User: The target is a collagen-like protein from Methylobacterium: PRGDAGLTGATGQRGATGDRGERGEPGPVGPALDGLMRQDVLCRRDEILIGAYCQGYAVLPSVTITDGIATVGCMDLQSKPAKNARPVATCLKKP

The starting antibody Fv, numbered sequentially along each chain, is: VH: EVKLVESGGGLVKPGGSLKLSCAASGFNFEGKQMSWVRQTPEKRLEWVATIVGPEDYTYSLDSVKGRFTFFRDNARNTLYLQMSSLRSEDTAMYFCSRTQAGQLLAYWGQGTLVTVSS VL: DVLMTQTPLSLPVGLGDQASISCRSSQSLNSSDGNIWLEWYLQKPGQSPKLLIYKVSNRASGVPDRFSGSGSGTDFTLKISRVEAEDLGVYYCFQGSVTPDTFGGGTKLEIK

Here is the predicted structure of the unmutated complex.
């Protein structure tokens, strides 16, 4: 194992091996889900947050849920908001 | 206690711009989930946008995307709506509203009237 | 978009009567967190809307217990058990479960 197994499916730096690209994998795999997934900085009340990550250097994602809305922020290594990072929420539309 | 006061409405020609303000008091304003709602002359209510989280992310009607910009100034406890490329169908009384623990549109201001007419 | 259909458009009542207002959505209002984000407001002439009911059946602070909300799925009802003069105005339902958020067209409660 890679010793970093606890971070699979969450955010984190890409490992040295076998990565699938600069963005994380799309959420659930399969063409049947194209119309059900959306990427934004938040997930709406008719969606389920299934992934959260940050595009940026030395940053970690954070998730806040308020009145049914999930938002993704990006924090630097001092747990302060990261100014130059781009948050991404992967949202699955509820059937 | 909780008080929301909109201002900045007026008469503007199609294609014009207008900046609305929502002055807030009586609560911890920074990061609070807020919404803009408008009421047409026919008395129909229409949700326009919601601003969420400490990052002030927004989601809005598709019809206003690219024309309306939403932001806040925490130092002045004021939420702003910058409107551009206004159309006659944007004519409405504009309200700001604040959430309250599971209540999506719990508090409303008095509104400010925007009229878009030739 | 979710269409919220209110019936009736106008509801004449006598003071003291029960009033019942229907709100029907074009699709289910269930959300991922198990809540149904359905609200009711009263707007009196010249005033802003005021929240009466949130999450289908919860009364907002200060709302008399003669107001009650119920429903699930696509069918929702606001009842006023004994109409008083201060209850007159236009009632709106609203859903925040499905984006874009949408309002019903309104029901005017008036004295017959």
């Amino acid at each position: 194992p890679r010793g970093d197994a606890g971070l699979t499916g969450a955010t984190g730096q890409r490992g040295a091996t076998g990565d699938r690209g600069e963005r994380g994998e799309p959420g659930p795999v399969g063409p049947a889900l194209d119309g059900l997934m959306r990427q934004d900085v938040l997930c709406r009340r008719d969606e389920i947050l299934i992934g959260a990550y940050c595009q940026g250097y030395a940053v970690l994602p954070s998730v806040t849920i308020t009145d049914g809305i999930a938002t993704v922020g990006c924090m630097d290594l001092q747990s302060k908001p990261a100014k130059n990072a781009r948050p991404v929420a992967t949202c699955l539309k509820k059937p | 206690e909780v008080k929301l006061v909109e201002s900045g409405g007026g008469l503007v020609k199609p294609g014009g711009s207008l900046k609305l303000s929502c002055a807030a008091s009586g609560f911890n304003f920074e990061g609070k989930q807020m919404s803009w709602v408008r009421q047409t002359p026919e008395k129909r209510l229409e949700w326009v946008a919601t601003i969420v989280g400490p990052e002030d992310y927004t989601y809005s009607l598709d019809s206003v995307k690219g024309r309306f910009t939403f932001f806040r100034d925490n130092a002045r406890n004021t939420l702003y709506l910058q409107m551009s490329s206004l159309r006659s169908e944007d004519t409405a009384m504009y309200f700001c509203s604040r959430t309250q623990a599971g209540q999506l549109l719990a508090y409303w201001g008095q509104g400010t009237l925007v009229t878009v007419s030739s | 978009d979710v269409l919220m259909t209110q019936t009736p458009l106008s509801l004449p009542v006598g003071l003291g009567d029960q009033a019942s207002i229907s709100c029907r959505s074009s699709q289910s209002l269930n959300s991922s967190d198990g809540n149904i984000w359905l609200e009711w407001y009263l707007q009196k002439p010249g005033q802003s809307p005021k929240l009466l009911i949130y999450k289908v059946s919860n009364r907002a602070s200060g709302v008399p217990d003669r107001f009650s909300g119920s429903g699930s799925g696509t069918d929702f009802t606001l009842k006023i058990s004994r109409v008083e003069a201060e209850d007159l105005g236009v009632y709106y339902c609203f859903q925040g479960s499905v984006t874009p958020d949408t309002f019903g067209g309104g029901t005017k409660l008036e004295i017959k």

Reply: The structures and outcomes here are computed predictions, with no binding measurements behind them.

User: Suppose H:p.Leu104Tyr + L:p.Ser32Tyr were present, with H: and L: marking the heavy and light chains and target residues unprefixed. Would the antibody become a poorer binder?

Reply: Yes, a far poorer one is predicted. H:Leu104 originally rests against Arg45, while L:Ser32 touches Ile48 and hydrogen-bonds to the backbones of Arg45 and Glu47. Tyrosines might crowd these spots, but the variant cannot be placed reliably.

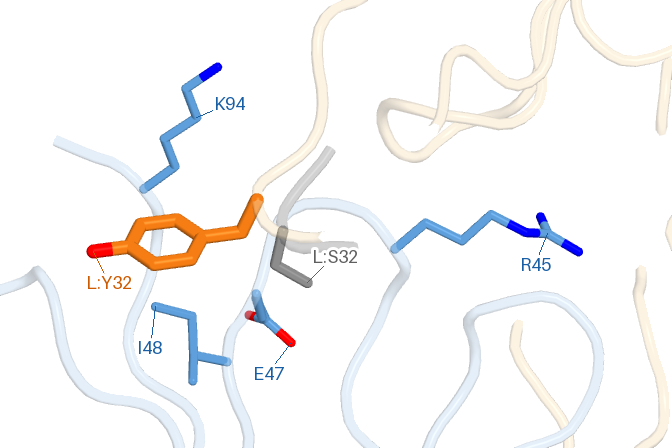
L:p.Ser32Tyr is shown near Arg45, Glu47, Ile48 and Lys94, with the old side chain gray, the new orange and target residues blue. Dashes in these pictures mark polar contacts in a single prediction; only those that persist from model to model count as bonds in the text.

User: Does H:p.Leu104Arg + L:p.Val98Ile reduce affinity?

Reply: Yes, predicted affinity falls sharply. L:Val98 only grazes Asp46, while replacing H:Leu104 puts a positive charge beside Arg45. Repulsion is plausible, though no dependable pose emerges to support it.

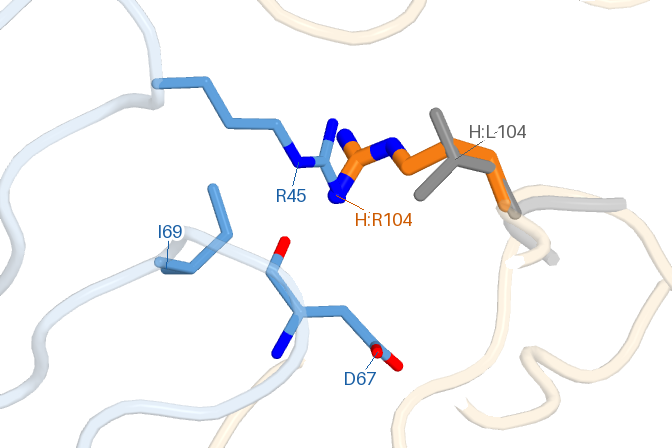
H:p.Leu104Arg is overlaid on the earlier pose beside Arg45, Asp67 and Ile69.

User: Is the H:p.Gln33Met variant predicted to bind more weakly than the current lead, or more strongly?

Reply: More strongly, by prediction, and it becomes the current lead. Glutamine's hydrogen bonds to Arg45 and the Thr66 backbone give way to methionine packing against Thr66 and Ile69. The antibody shifts, gaining hydrogen bonds to Arg45 and Asp46 but losing that between H:Thr99 and Asp67. This patch seems to suit a flexible, nonpolar side chain.

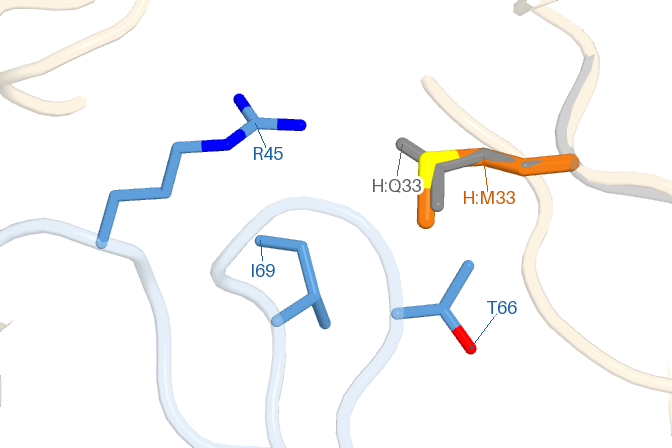
H:p.Gln33Met appears with Arg45, Thr66 and Ile69, the old binder overlaid on the new pose.

User: How would binding shift with H:p.Phe29Leu + L:p.Ser97Leu?

Reply: It is predicted to strengthen, and both mutations carry forward. L:Leu97 keeps serine's backbone hydrogen bond with Asp46 and adds packing against Arg45 and Asp46. Neither residue at H:29 steadily touches the target. The previous step's new hydrogen bonds disappear, but in CDR-H2, H:Pro54 now meets Thr64 and H:Glu55 bonds to Thr71 and the Gly73 backbone.

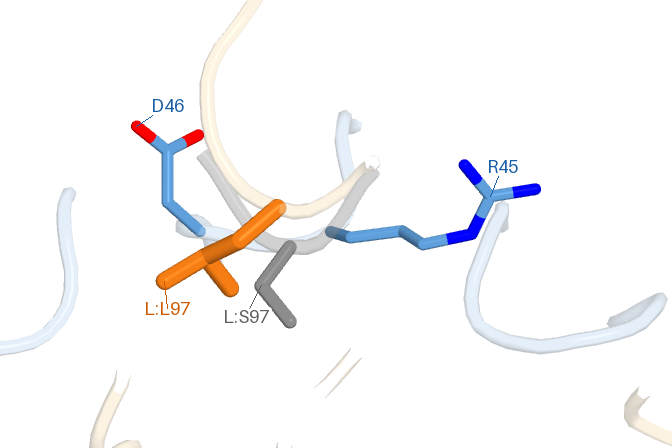
L:p.Ser97Leu is shown beside Arg45 and Asp46.

User: In what direction, if any, would H:p.Tyr57Arg + L:p.Ser32Asn move binding?

Reply: Downward, by prediction. H:Arg57 keeps tyrosine's contacts with Val41, Thr71 and Val72 and adds Leu42. L:Ser32 by now only brushes the target, as does asparagine. The H:Pro54 packing and H:Glu55 hydrogen bonds vanish, so arginine may seat that loop less well.

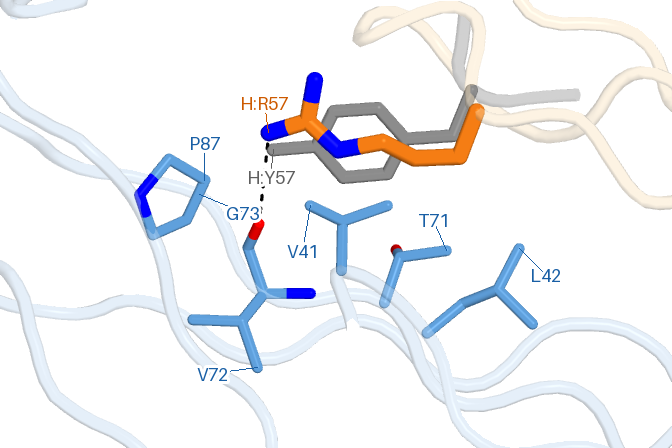
H:p.Tyr57Arg is drawn among Val41, Leu42, Thr71 and Val72.

User: Suppose H:p.Gly102Asn + H:p.Leu104Asn were present. Would this be a poorer binder?

Reply: Yes, a much poorer one is expected. The backbone bond from H:102 to Asp67 survives, but H:104 trades packing against Arg45 for a hydrogen bond, and H:Val52 leaves Thr71. Leucine's nonpolar cover for the arginine may matter, though this step does not isolate it.

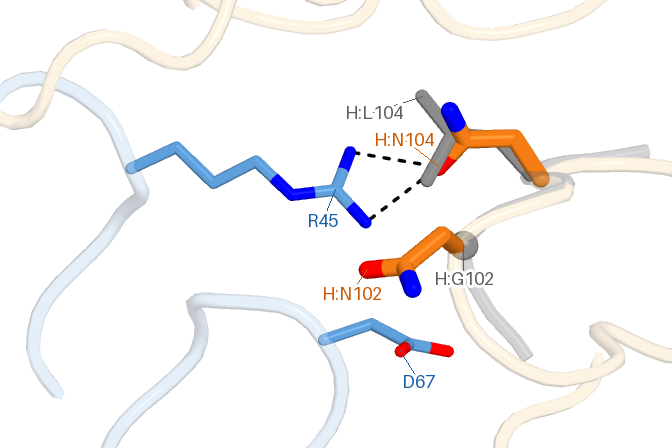
H:p.Gly102Asn + H:p.Leu104Asn is shown with Arg45 and Asp67.

User: Does L:p.Asp33Glu + L:p.Leu97Asn reduce affinity?

Reply: Yes, modelled affinity decreases. L:Asp33 forms a salt bridge with Lys94, which the longer glutamate fails to keep. L:Asn97 retains the backbone bond but not leucine's packing, and the H:Pro54 and H:Glu55 contacts go too. Either mutation could be responsible.

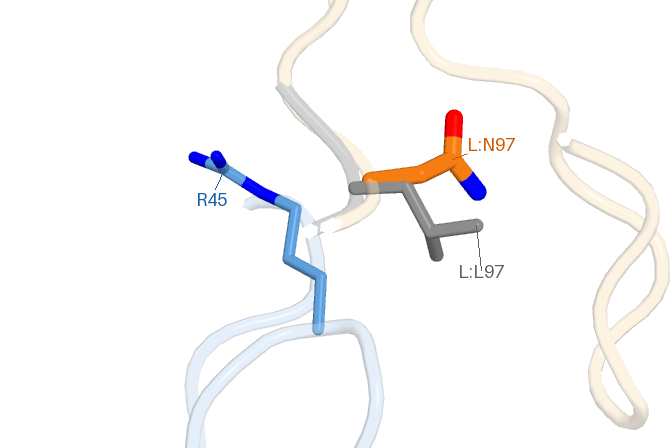
L:p.Leu97Asn appears beside Arg45, the old binder overlaid on the new pose.

User: Is the L:p.Leu97Ser variant expected to bind more weakly than the current lead, or more strongly?

Reply: More weakly, the prediction says. Serine keeps the backbone bond but loses the packing against Arg45 and Asp46. The pose shifts, bringing L:Val98 against Asp46 and undoing the H:Pro54 and H:Glu55 contacts. Because H:Leu29 remains, this reversal indicates that L:Leu97 itself contributes.

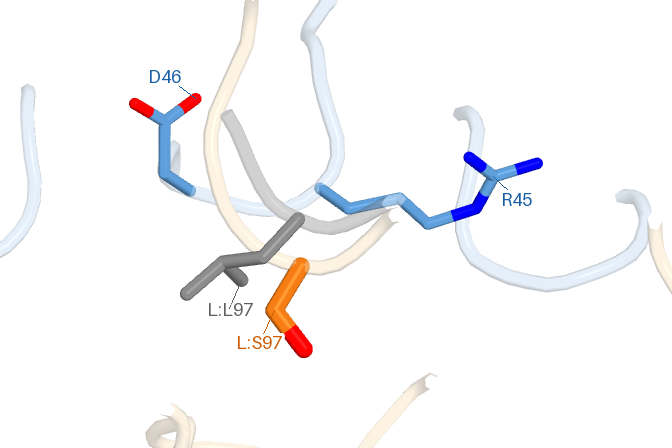
L:p.Leu97Ser is drawn with Arg45 and Asp46.

User: How would binding shift with H:p.Tyr59Phe + L:p.Ser32Met?

Reply: It is expected to weaken. H:Phe59 lies against Leu42 and Ile69 as tyrosine does, and L:Met32 reaches Ile48 where serine only skims Lys94. These local contacts don't explain the decline, although H:Pro54 and H:Glu55 again lose their hold.

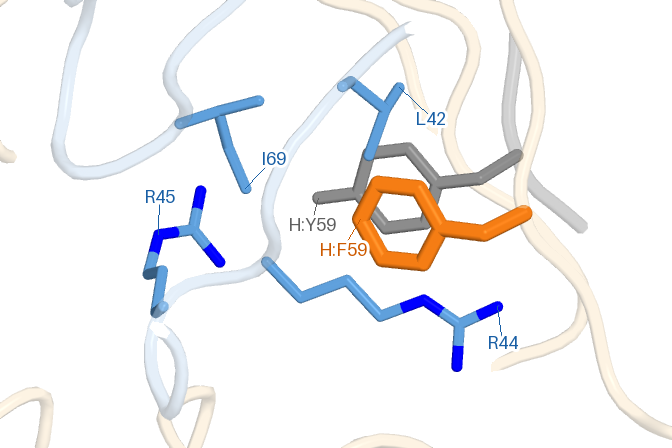
H:p.Tyr59Phe is shown among Leu42, Arg44, Arg45 and Ile69.

User: In what direction, if any, would H:p.Glu55Asp + H:p.Tyr59Met move binding?

Reply: Predicted binding stays about level, so the current lead stands. The shorter H:Asp55 loses the bonds to Thr71 and Gly73, while H:Met59 preserves packing against Leu42 and Ile69. A like-charge approach between H:Lys65 and Arg44 also disappears. That relief may compensate, or the glutamate's bonds may be dispensable.

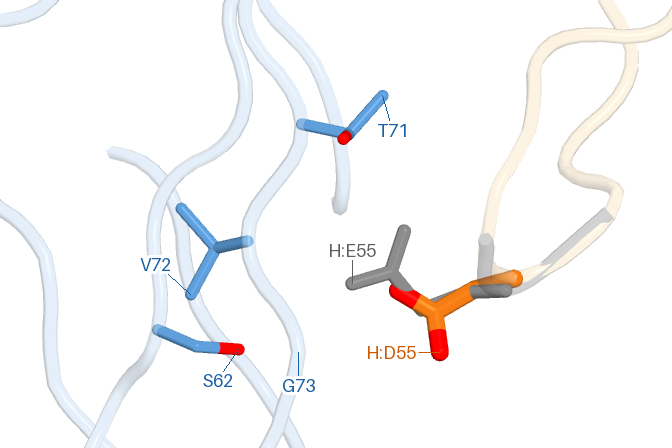
H:p.Glu55Asp appears near Ser62, Thr71, Val72 and Gly73.

User: Suppose H:p.Glu55Tyr + L:p.Leu97Asp were present. Would binding be poorer?

Reply: No, it is computed to be about as good, and neither mutation is kept. H:Tyr55 replaces hydrogen bonds with packing against Val72, Gly73 and Met75. L:Asp97 keeps only the backbone bond, while L:Ser31 and L:Ser32 gain contacts with Arg45. These gains may offset the missing leucine.

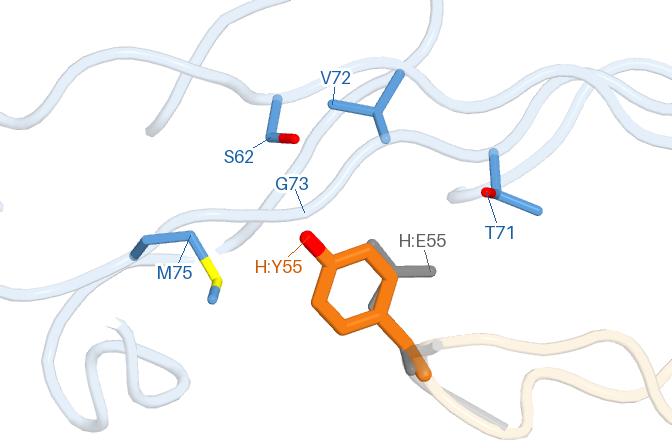
H:p.Glu55Tyr is drawn with Thr71, Val72, Gly73 and Met75.

User: Does H:p.Met33Leu + L:p.Leu97Trp reduce affinity?

Reply: Yes, expected affinity drops steeply. Branched leucine might fit Thr66 and Ile69 less well than methionine, or tryptophan might be too large beside Arg45 and Asp46. Without a trustworthy pose, both remain guesses.

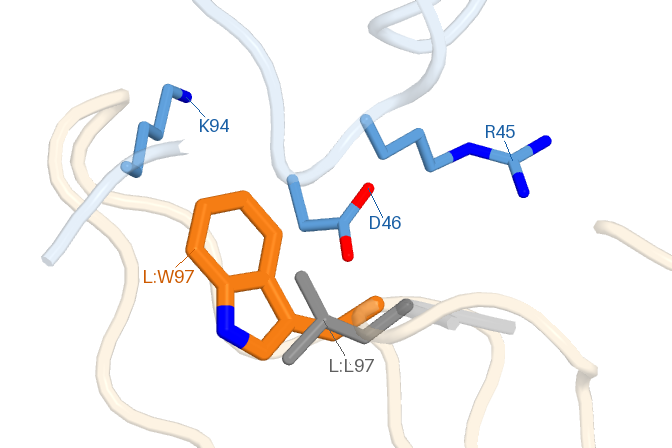
L:p.Leu97Trp is shown near Arg45, Asp46 and Lys94.

User: Is the H:p.Met33Gln + L:p.Leu97Asn variant predicted to bind more weakly than the current lead, or more strongly?

Reply: More weakly, as modelled. Glutamine recovers its bonds to Arg45 and Thr66, H:Thr99 bonds to Asp67, and L:Asp101 pairs with Arg45. However, both mutated positions lose their packing, and the H:Pro54 and H:Glu55 contacts go. The added polar contacts apparently cannot make up for that.

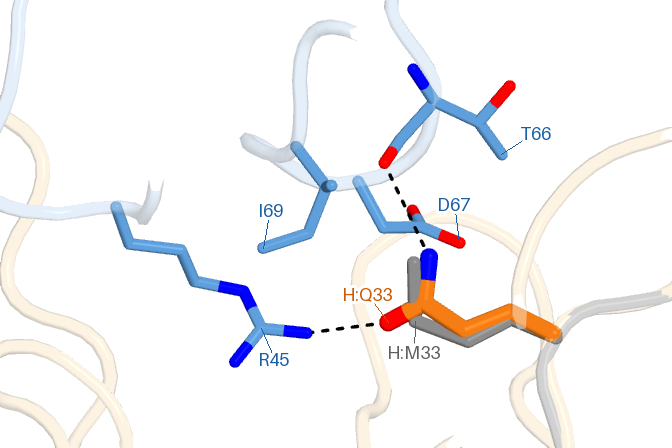
H:p.Met33Gln appears with Arg45, Thr66, Asp67 and Ile69, the old binder overlaid on the new pose.

User: How would binding shift with H:p.Thr99Ser + L:p.Asp101Glu?

Reply: It is predicted to strengthen, making this the current lead. Two glancing contacts become a hydrogen bond from H:Ser99 to Asp67 and a salt bridge from L:Glu101 to Arg45. Serine may orient its hydroxyl more freely and glutamate reaches farther, but their contributions cannot be separated. H:Tyr59 loosens from Leu42 and Ile69, and H:Lys65 no longer crowds Arg44.

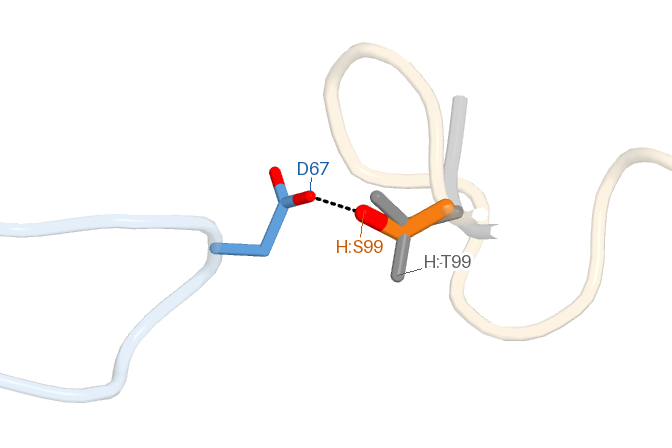
H:p.Thr99Ser is drawn beside Asp67.

User: In what direction, if any, would H:p.Tyr59Trp + L:p.Asp33Gln move binding?

Reply: Downward, in the prediction. H:Trp59 presses against Leu42 and Ile69, which tyrosine now only skims, but neutral L:Gln33 forfeits the Lys94 salt bridge. The antibody shifts, moving H:Val52 from Ile69 and Thr71 to Thr66 and lifting H:Pro54 off Thr64. Added bulk, lost charge or both could be the cause.

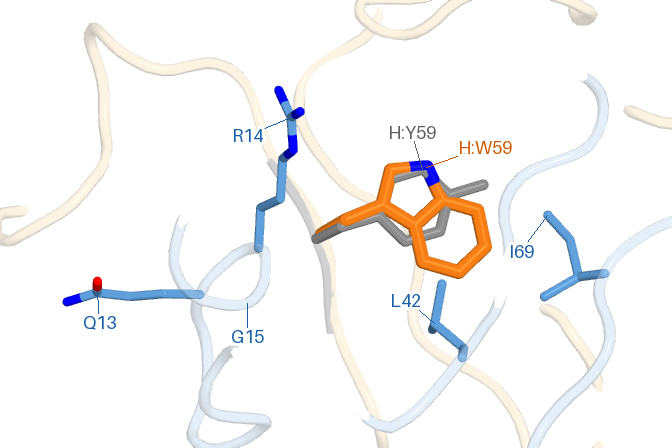
H:p.Tyr59Trp appears near Arg14, Leu42 and Ile69, the old binder overlaid on the new pose.

User: Suppose H:p.Gln100Tyr + L:p.Leu97Tyr were present. Would this be a poorer binder?

Reply: No, it is predicted to be about as good, and the current lead stays. L:Tyr97 reproduces leucine's packing and backbone bond, while either residue at H:100 hardly reaches Asp67. Elsewhere, renewed H:Tyr59 packing may balance a lost bond to Gly73 and the return of H:Lys65 toward Arg44.

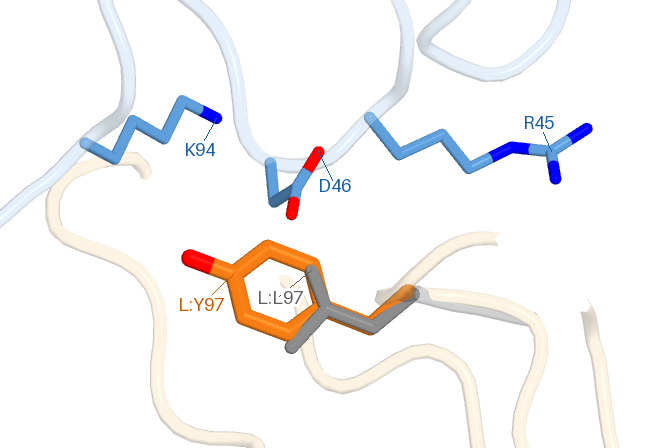
L:p.Leu97Tyr is shown with Arg45, Asp46 and Lys94.

User: Which design is best overall?

Reply: It carries H:p.Phe29Leu + H:p.Gln33Met + H:p.Thr99Ser + L:p.Ser97Leu + L:p.Asp101Glu. It is predicted to bind far better than the start, with moderate confidence in its interface.

Its sequence is: VH: EVKLVESGGGLVKPGGSLKLSCAASGFNLEGKMMSWVRQTPEKRLEWVATIVGPEDYTYSLDSVKGRFTFFRDNARNTLYLQMSSLRSEDTAMYFCSRSQAGQLLAYWGQGTLVTVSS VL: DVLMTQTPLSLPVGLGDQASISCRSSQSLNSSDGNIWLEWYLQKPGQSPKLLIYKVSNRASGVPDRFSGSGSGTDFTLKISRVEAEDLGVYYCFQGLVTPETFGGGTKLEIK

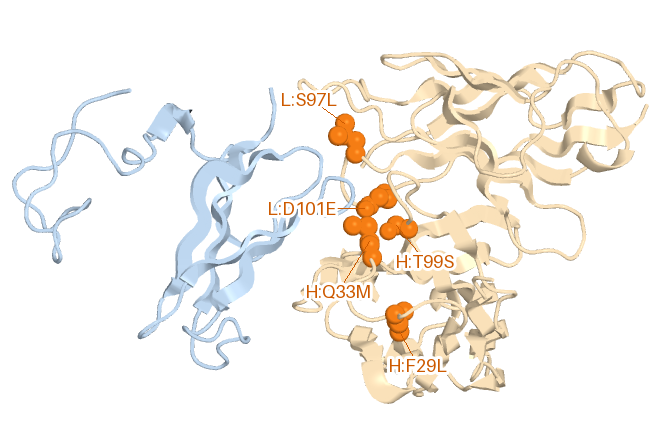
The final complex shows the target in pale blue and the binder in pale orange, with side chains that differ from the start as orange spheres.

User: What does this target want from a binder?

Reply: The predictions favor surrounding Arg45 with packing from H:Leu104, L:Trp37 and L:Leu97, plus an acid long enough to reach it, L:Glu101. Tyrosine also seems acceptable at L:97. Asp67 takes hydrogen bonds from the small H:Ser99 and the H:Gly102 backbone, and Lys94 pairs with the short acid L:Asp33.

Against Thr66 and Ile69, they favor methionine over glutamine at H:33. Nearby, H:Val52, H:Pro54 and H:Tyr57 supply nonpolar and aromatic packing on the target's strands, while H:55 appears to tolerate either an acid or tyrosine.

They disfavor serine at L:97. With less certainty, since the mutations come in pairs, they also argue against replacing H:Leu104, H:Tyr57, L:Ser32 or L:Asp33, against asparagine or tryptophan at L:97, and against phenylalanine or tryptophan at H:59. Overall, they reward polar contacts added around the central packing more than those that replace it.